# Supplementary Note: Sequential Substitutions in a Minibinder Against Peptidyl-prolyl cis-trans isomerase-like 1

Target, peptidyl-prolyl cis-trans isomerase-like 1 (the sequence may be one domain of it): MSEREEVILDTSMGSIHIELYWDHAPRTCKNFYELAKRGYYDGVSFHRIIADFMIQGGDPTGTGRGGTSIYGERFADEINPGLQHTGAGILSMANAGPNTNGSQFFITLAPTPWLDGKHTIFGRVSDGMNVVKRMGLVKTDANDRLFIVQKILYALNAVDLNKEL

Starting design, an 82-residue minibinder: GIEDLTPAELARLEIMLRFFKKVAEFDERNGFTSQDALDTGREFFGGNPAMREFLDTLSPDMSLAELARRTQALIDRVVALQ

In silico complex, binder last:
Amino acid sequence: MSEREEVILDTSMGSIHIELYWDHAPRTCKNFYELAKRGYYDGVSFHRIIADFMIQGGDPTGTGRGGTSIYGERFADEINPGLQHTGAGILSMANAGPNTNGSQFFITLAPTPWLDGKHTIFGRVSDGMNVVKRMGLVKTDANDRLFIVQKILYALNAVDLNKEL
Amino acid sequence: GIEDLTPAELARLEIMLRFFKKVAEFDERNGFTSQDALDTGREFFGGNPAMREFLDTLSPDMSLAELARRTQALIDRVVALQ
């Protein structure tokens, strides 16, 4: 069996291809994949961008307080000690403390080691890191503040192509 | 206190404080509140004991400008210890 599904986030700034770490975070990957497949992420913005740190999205309300999972409102962390926030392009779950995963996720723009053990890492950007970097550089007002609402025009379904069709 | 932190802990704390200051400098006109800033700070930095202690001194009743000012004051103290 080939490596499992990727999800393509087709944003207003371009496509972001995500490789999911099914073996390390199977429940978290299933949640993300199924939400993407159902169109739950369609039209959802990246509502929080912190320059040089990360871009965060996956809240259908766009407020930072919303989102649910396929399992119900919240589900448990899947912390793997072999995975660390070592660089840019790491896909990790946003939360409100231990075991409070819903639908919100972030993509790192740099190493964020203080998040290790606190946020489930469940994938990486496999293509489109230039898009992610551009989203992270959206200009602030004159006071060097970076805050932007960025819409995902669609979250395209993951491609699970059986090469032997 | 922060005076008891190792050099590595101080460096890590400075990085987190500078990112939290960026959060506290978000534009209020987009509906971003001090509660939103504190929630963000606790989510991304509250696992660090020194950050948690600092964030616990702050209140959602403070303005974003006050949050930024208090954060800068702690940055200055951390820098001085390095």
């Amino acid at each position: 069996m080939s490596e499992r599904e990727e999800v393509i986030l087709d944003t207003s700034m371009g496509s972001i291809h995500i490789e999911l770490y099914w073996d390390h975070a199977p429940r978290t990957c299933k949640n993300f994949y199924e939400l993407a497949k159902r169109g739950y992420y369609d039209g959802v913005s990246f509502h929080r961008i912190i320059a040089d740190f990360m871009i965060q999205g996956g809240d259908p309300t766009g407020t930072g307080r919303g989102g649910t999972s396929i399992y119900g409102e919240r589900f448990a962390d899947e912390i793997n000690p072999g995975l660390q926030h070592t660089g840019a392009g790491i896909l990790s779950m946003a939360n409100a403390g231990p075991n409070t995963n819903g639908s919100q996720f972030f993509i790192t723009l740099a190493p964020t080691p203080w998040l290790d053990g606190k946020h489930t890492i469940f994938g990486r950007v496999s293509d489109g890191m230039n898009v992610v970097k551009r989203m992270g550089l959206v200009k602030t007002d004159a006071n060097d503040r970076l805050f932007i609402v960025q819409k995902i025009l669609y979250a395209l379904n993951a491609v699970d192509l059986n090469k032997e069709l | 206190g922060i005076e008891d932190l190792t050099p590595a802990e101080l460096a890590r704390l400075e990085i987190m404080l500078r990112f939290f200051k960026k959060v506290a400098e978000f534009d209020e006109r987009n509906g971003f509140t001090s509660q939103d800033a504190l929630d963000t700070g606790r989510e991304f930095f509250g696992g660090n004991p020194a950050m948690r202690e600092f964030l616990d001194t702050l209140s959602p009743d403070m303005s974003l400008a006050e949050l930024a000012r208090r954060t800068q004051a702690l940055i200055d103290r951390v820098v001085a210890l390095q």

All structures were models and all binding effects were predictions, obtained by scoring the modelled interfaces; nothing was measured.

## 1. E53→A

The first mutant carried a single substitution in helix 3 of the binder, E53→A. Predicted affinity was essentially unchanged, and the starting design remained the incumbent. E53 had no lasting contact with the target, and neither did A53. Removing a charged side chain that does not touch the partner would be expected to matter little. Two small differences appeared elsewhere: binder D39 gained a salt bridge with target R65, while binder E43 no longer lay against target H119.

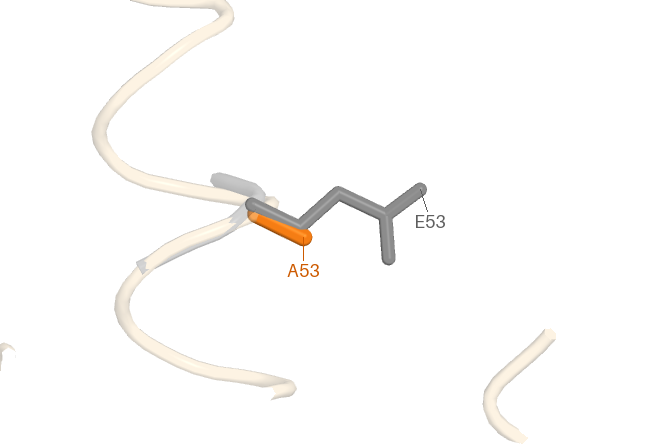
Close-up of E53→A, with the old side chain in gray and the new one in orange; target residues are blue in these views, but none is close enough to be drawn here. Here and below, any dashes link polar atoms that lie close in one sampled model; some don't hold up in repeat predictions, and the text doesn't count them.

## 2. N30→D

Near the end of helix 1, the substitution N30→D was made in the starting design. It left predicted affinity about where it was, so the incumbent did not change. N30 had made only marginal contact with target F147, whereas D30 sat against target D141. The extra contact may have brought no benefit because both side chains are acidic and like charges repel.

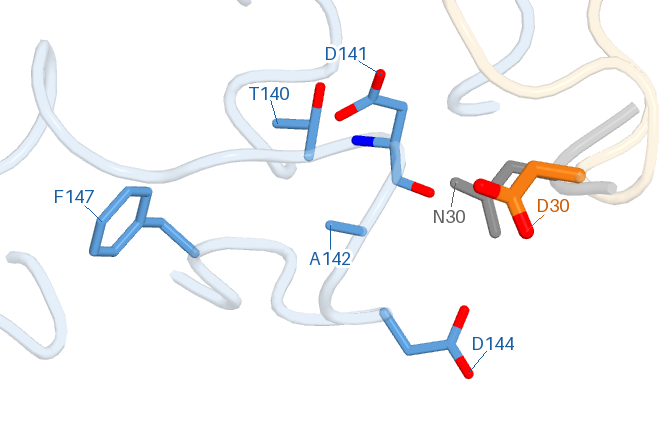
Close-up of N30→D with target residues T140, D141, A142, D144 and F147.

## 3. R12→M/E28→Q

This mutant combined two helix 1 substitutions, R12→M and E28→Q. Predicted affinity increased, and the double mutant became the new incumbent. R12 had only grazed target P113; M12 rested against both P113 and W114. An uncharged, flexible side chain plausibly suits this nonpolar pair better than arginine does. Position 28 had no lasting target contact before or after. The binder also shifted in its modelled pose, and the two substitutions were not separated, so the gain cannot be assigned to M12 alone.

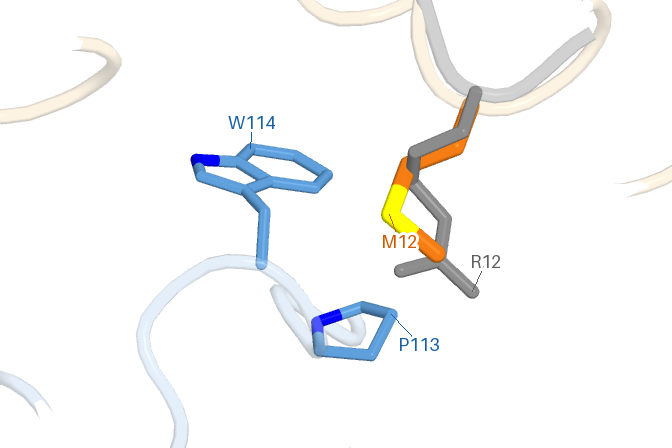
Close-up of R12→M with target residues P113 and W114.

## 4. F19→W/F45→V

Two aromatic positions were changed together, F19→W in helix 1 and F45→V in helix 2. Predicted affinity decreased, and the incumbent was retained. F19 had touched target D52, F53 and W114, but W19 kept only F53. F45 had covered F53 and W114, but V45 kept only W114. The smaller set of contacts with this aromatic patch may explain the decrease, although the share of each substitution is unknown. The pose moved as well: binder F26 gained contacts with target H47, R48 and I49, while the salt bridge between binder E43 and target R48 was lost.

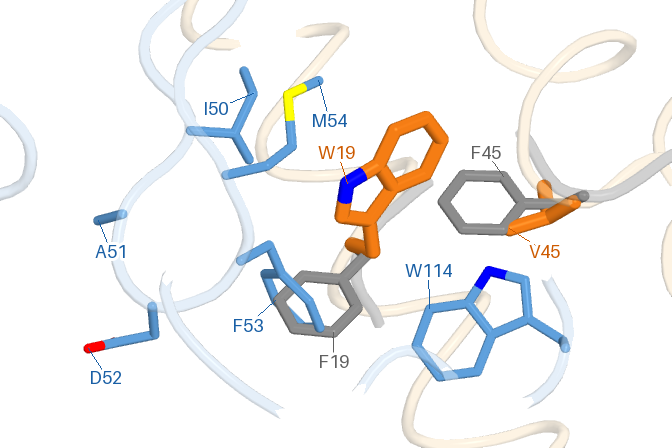
Close-up of F19→W/F45→V with target residues I50, A51, D52, F53, M54 and W114.

## 5. E43→R/F44→T

In helix 2, the neighboring substitutions E43→R and F44→T were introduced together. Predicted affinity decreased sharply, and the mutant was not carried forward. In the incumbent, E43 formed a salt bridge with target R48 and its side chain hydrogen-bonded to the backbone of N95. F44 was surrounded by R48, F53, M54, Q56, F106, L115 and H119, and its own backbone hydrogen-bonded to W114. The model could not place the mutant with confidence, so its new contacts cannot be read. A likely contributor is the reversed charge facing R48 combined with the loss of a large aromatic side chain, but the two effects were not isolated.

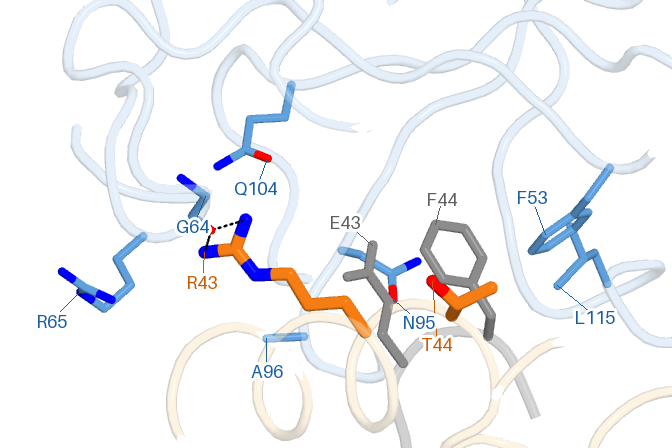
Close-up of E43→R/F44→T with target residues F53, G64, R65, N95, A96, Q104 and L115.

## 6. N30→S/F44→V

The next mutant paired N30→S in helix 1 with F44→V in helix 2. Again there was a large decrease in predicted affinity, and the incumbent stood. N30 had rested against target D141, while F44 had filled the same broad, mostly nonpolar surroundings described above. Neither replacement could be assessed for contacts, because the modelled complex was uncertain. Valine is hydrophobic but much smaller than phenylalanine, so it may have left this site underfilled; the part played by S30 remains unresolved.

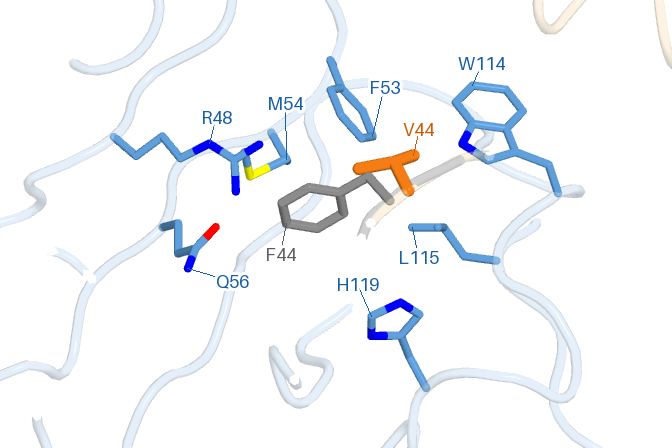
Close-up of F44→V with target residues R48, F53, M54, Q56, W114, L115 and H119.

## 7. M12→V/F45→L

Here M12→V in helix 1 was combined with F45→L in helix 2. Predicted affinity fell by a large margin, leaving the incumbent in place. M12 had contacted target P113 and W114, and F45 had contacted F53 and W114, so both substitutions altered side chains that met at W114. The new arrangement was not modelled reliably. Valine is shorter than methionine and leucine lacks an aromatic ring, so poorer coverage of W114 is a reasonable inference, with no way to divide the effect between them.

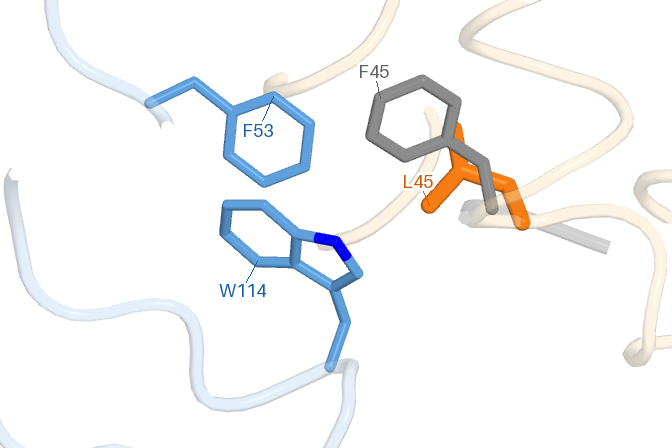
Close-up of F45→L with target residues F53 and W114.

## 8. I15→F

A single helix 1 substitution, I15→F, was tested against the same incumbent. Predicted affinity decreased greatly, and the mutant was set aside. I15 had lain against target W114, but F15 held no lasting contact with any target residue. The larger ring may not have been accommodated where isoleucine had fitted, even though an aromatic side chain could in principle pair well with tryptophan.

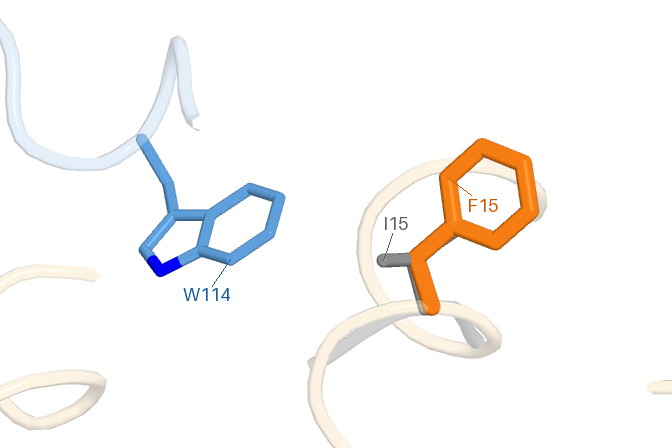
Close-up of I15→F with target residue W114.

## 9. E43→W

Position 43 in helix 2 was revisited alone, as E43→W. This substitution strongly decreased predicted affinity, and the incumbent was kept. W43 still hydrogen-bonded through its side chain to the backbone of target N95, touched N95 and A96, and gained a hydrogen bond from its own backbone to H119. What disappeared was the salt bridge with target R48. Loss of the negative charge may have contributed, but the contacts that remained do not fully account for so large a drop.

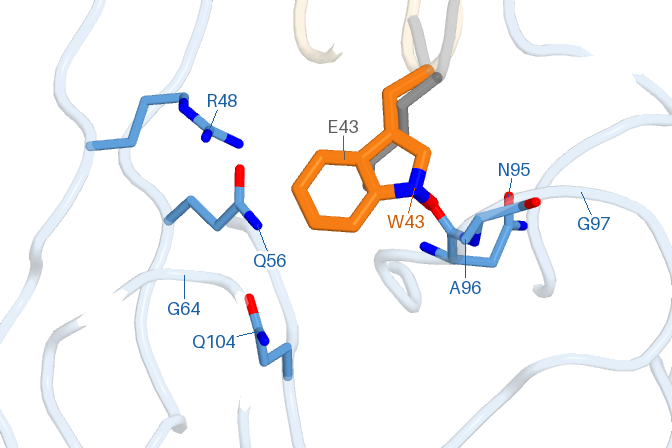
Close-up of E43→W with target residues R48, Q56, G64, N95, A96, G97 and Q104.

## 10. K22→F/V23→H

Adjacent helix 1 residues were replaced in this mutant, K22→F and V23→H. The result was a steep decrease in predicted affinity, and neither substitution was adopted. K22 had formed a salt bridge with target D52 and a side-chain hydrogen bond to the backbone of A51, while V23 had rested on I50. No dependable pose was obtained for the mutant. Phenylalanine cannot replace the positive charge opposite D52, and histidine is more polar than valine beside I50; either mismatch, or both, could underlie the result.

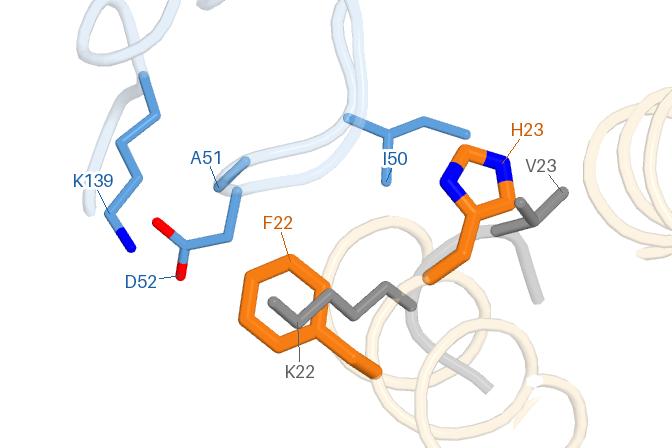
Close-up of K22→F/V23→H with target residues I50, A51, D52 and K139.

## 11. M12→L

At position 12 in helix 1, M12→L was examined by itself. Predicted affinity barely differed from that of the incumbent, which was therefore retained. M12 had touched target P113 and W114, whereas L12 touched only W114. Leucine is also hydrophobic and of similar size, which may be why losing the proline contact had little predicted cost.

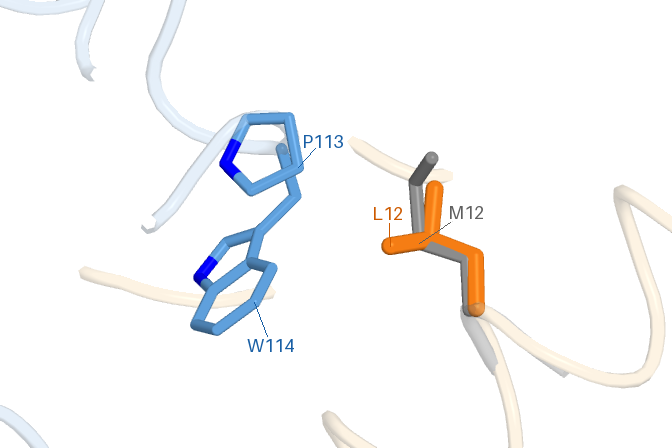
Close-up of M12→L with target residues P113 and W114.

## 12. I15→V

The helix 1 substitution I15→V came next, also alone. Predicted affinity held level, and the incumbent was unchanged. Both side chains lay against target W114. Valine is only slightly smaller than isoleucine and equally nonpolar, so it could plausibly serve the same role.

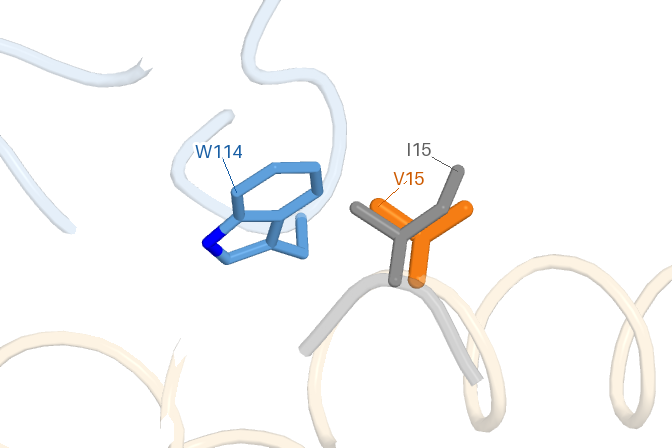
Close-up of I15→V with target residue W114.

## 13. I15→A/N30→Q

Two helix 1 positions were altered together, I15→A and N30→Q. Predicted affinity dropped heavily, and the incumbent was preserved. A15 made only slight contact with target W114, where I15 had been firmly placed. At the other site, Q30 lay against F147 instead of D141. Alanine may be too small to cover W114 well, but the contribution of Q30 was not isolated.

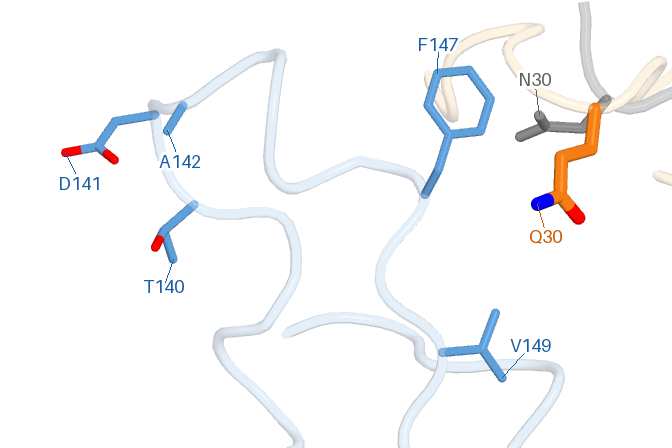
Close-up of N30→Q with target residues T140, D141, A142, F147 and V149.

## 14. F19→M

The substitution F19→M, in helix 1, was made on its own. It produced a large increase in predicted affinity, and the mutant became the new incumbent. M19 kept the contacts of F19 with target F53 and W114 but gave up D52. With a shift in pose, binder K22 gained contact with A51, and binder F26 with H47 and R48, while the salt bridge between E43 and R48 was lost. Methionine's flexibility may have let the helix settle more favorably while preserving the hydrophobic contacts, though the shift makes this inference tentative.

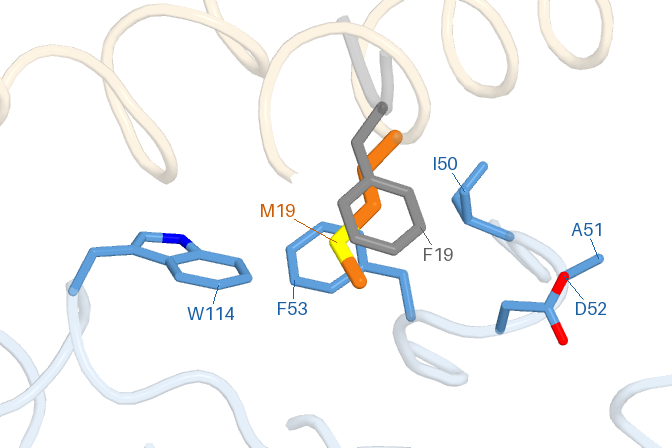
Close-up of F19→M with target residues I50, A51, D52, F53 and W114.

## 15. D27→E/R29→E

Finally, D27→E and R29→E were introduced together near the end of helix 1. Predicted affinity decreased, so the incumbent was kept. E27 retained the salt bridge that D27 had made with target R48. R29 had rested against target K139 despite their like charges, but E29 made no lasting contact. Nearby, binder N30 lost its hydrogen bond to the backbone of T140 and its contact with D141, and binder F32 moved away from H47. These losses offer a plausible explanation, without showing which substitution caused them.

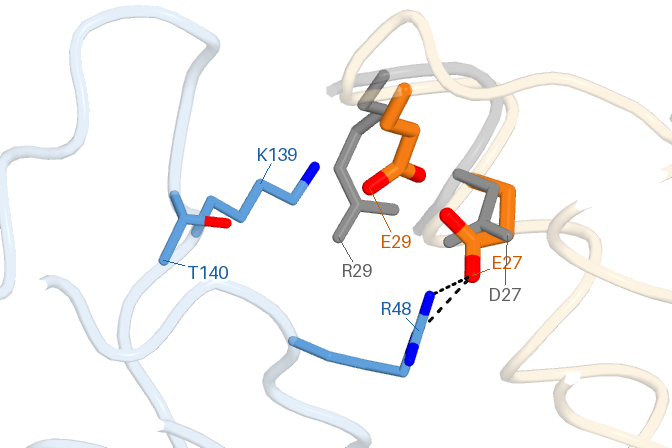
Close-up of D27→E/R29→E with target residues R48, K139 and T140.

## Final design

The best design overall was the F19→M mutant, which also carried R12→M and E28→Q. Its predicted affinity was far higher than that of the starting design, and its modelled interface was confident.

Final design: GIEDLTPAELAMLEIMLRMFKKVAEFDQRNGFTSQDALDTGREFFGGNPAMREFLDTLSPDMSLAELARRTQALIDRVVALQ

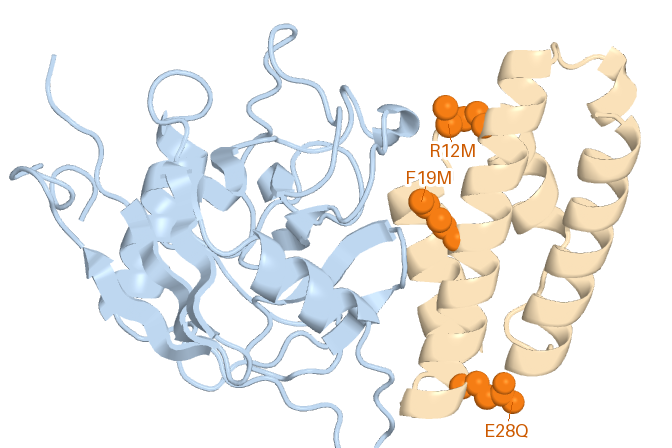
The whole final complex, with the target in pale blue, the binder in pale orange and the side chains that differ from the start as orange spheres.

## What this target wants from a binder

The predictions favor a hydrophobic face on helix 1 that covers target W114 and its neighbors. Position 12 suited methionine or leucine. Position 15 suited isoleucine or valine; phenylalanine was strongly disfavored, and alanine fared badly in a paired test. At position 19, methionine was clearly preferred to phenylalanine, while tryptophan appeared only in a weaker double mutant.

On helix 2, the predictions favor keeping phenylalanine at positions 44 and 45. F44 occupied the broad site formed by F53, M54, Q56, F106, L115 and H119, and F45 lay against F53 and W114. Smaller replacements accompanied decreases every time, although always alongside another substitution.

Polar contacts frame this core. K22 paired with acidic D52, and its replacement together with V23 was costly. Glutamate was the best residue tried at position 43, where it reached the backbone of N95. Its salt bridge with R48 was not indispensable, since the final design lacked it; there, D27 bridged R48 instead. R29 and N30 are best left alone near K139, T140 and D141, with the caution that R29 was never tested singly, and that N30→D alone was neutral.

The main things to avoid are undersized side chains in the hydrophobic core, an oversized one at position 15, and loss of the positive charge facing D52.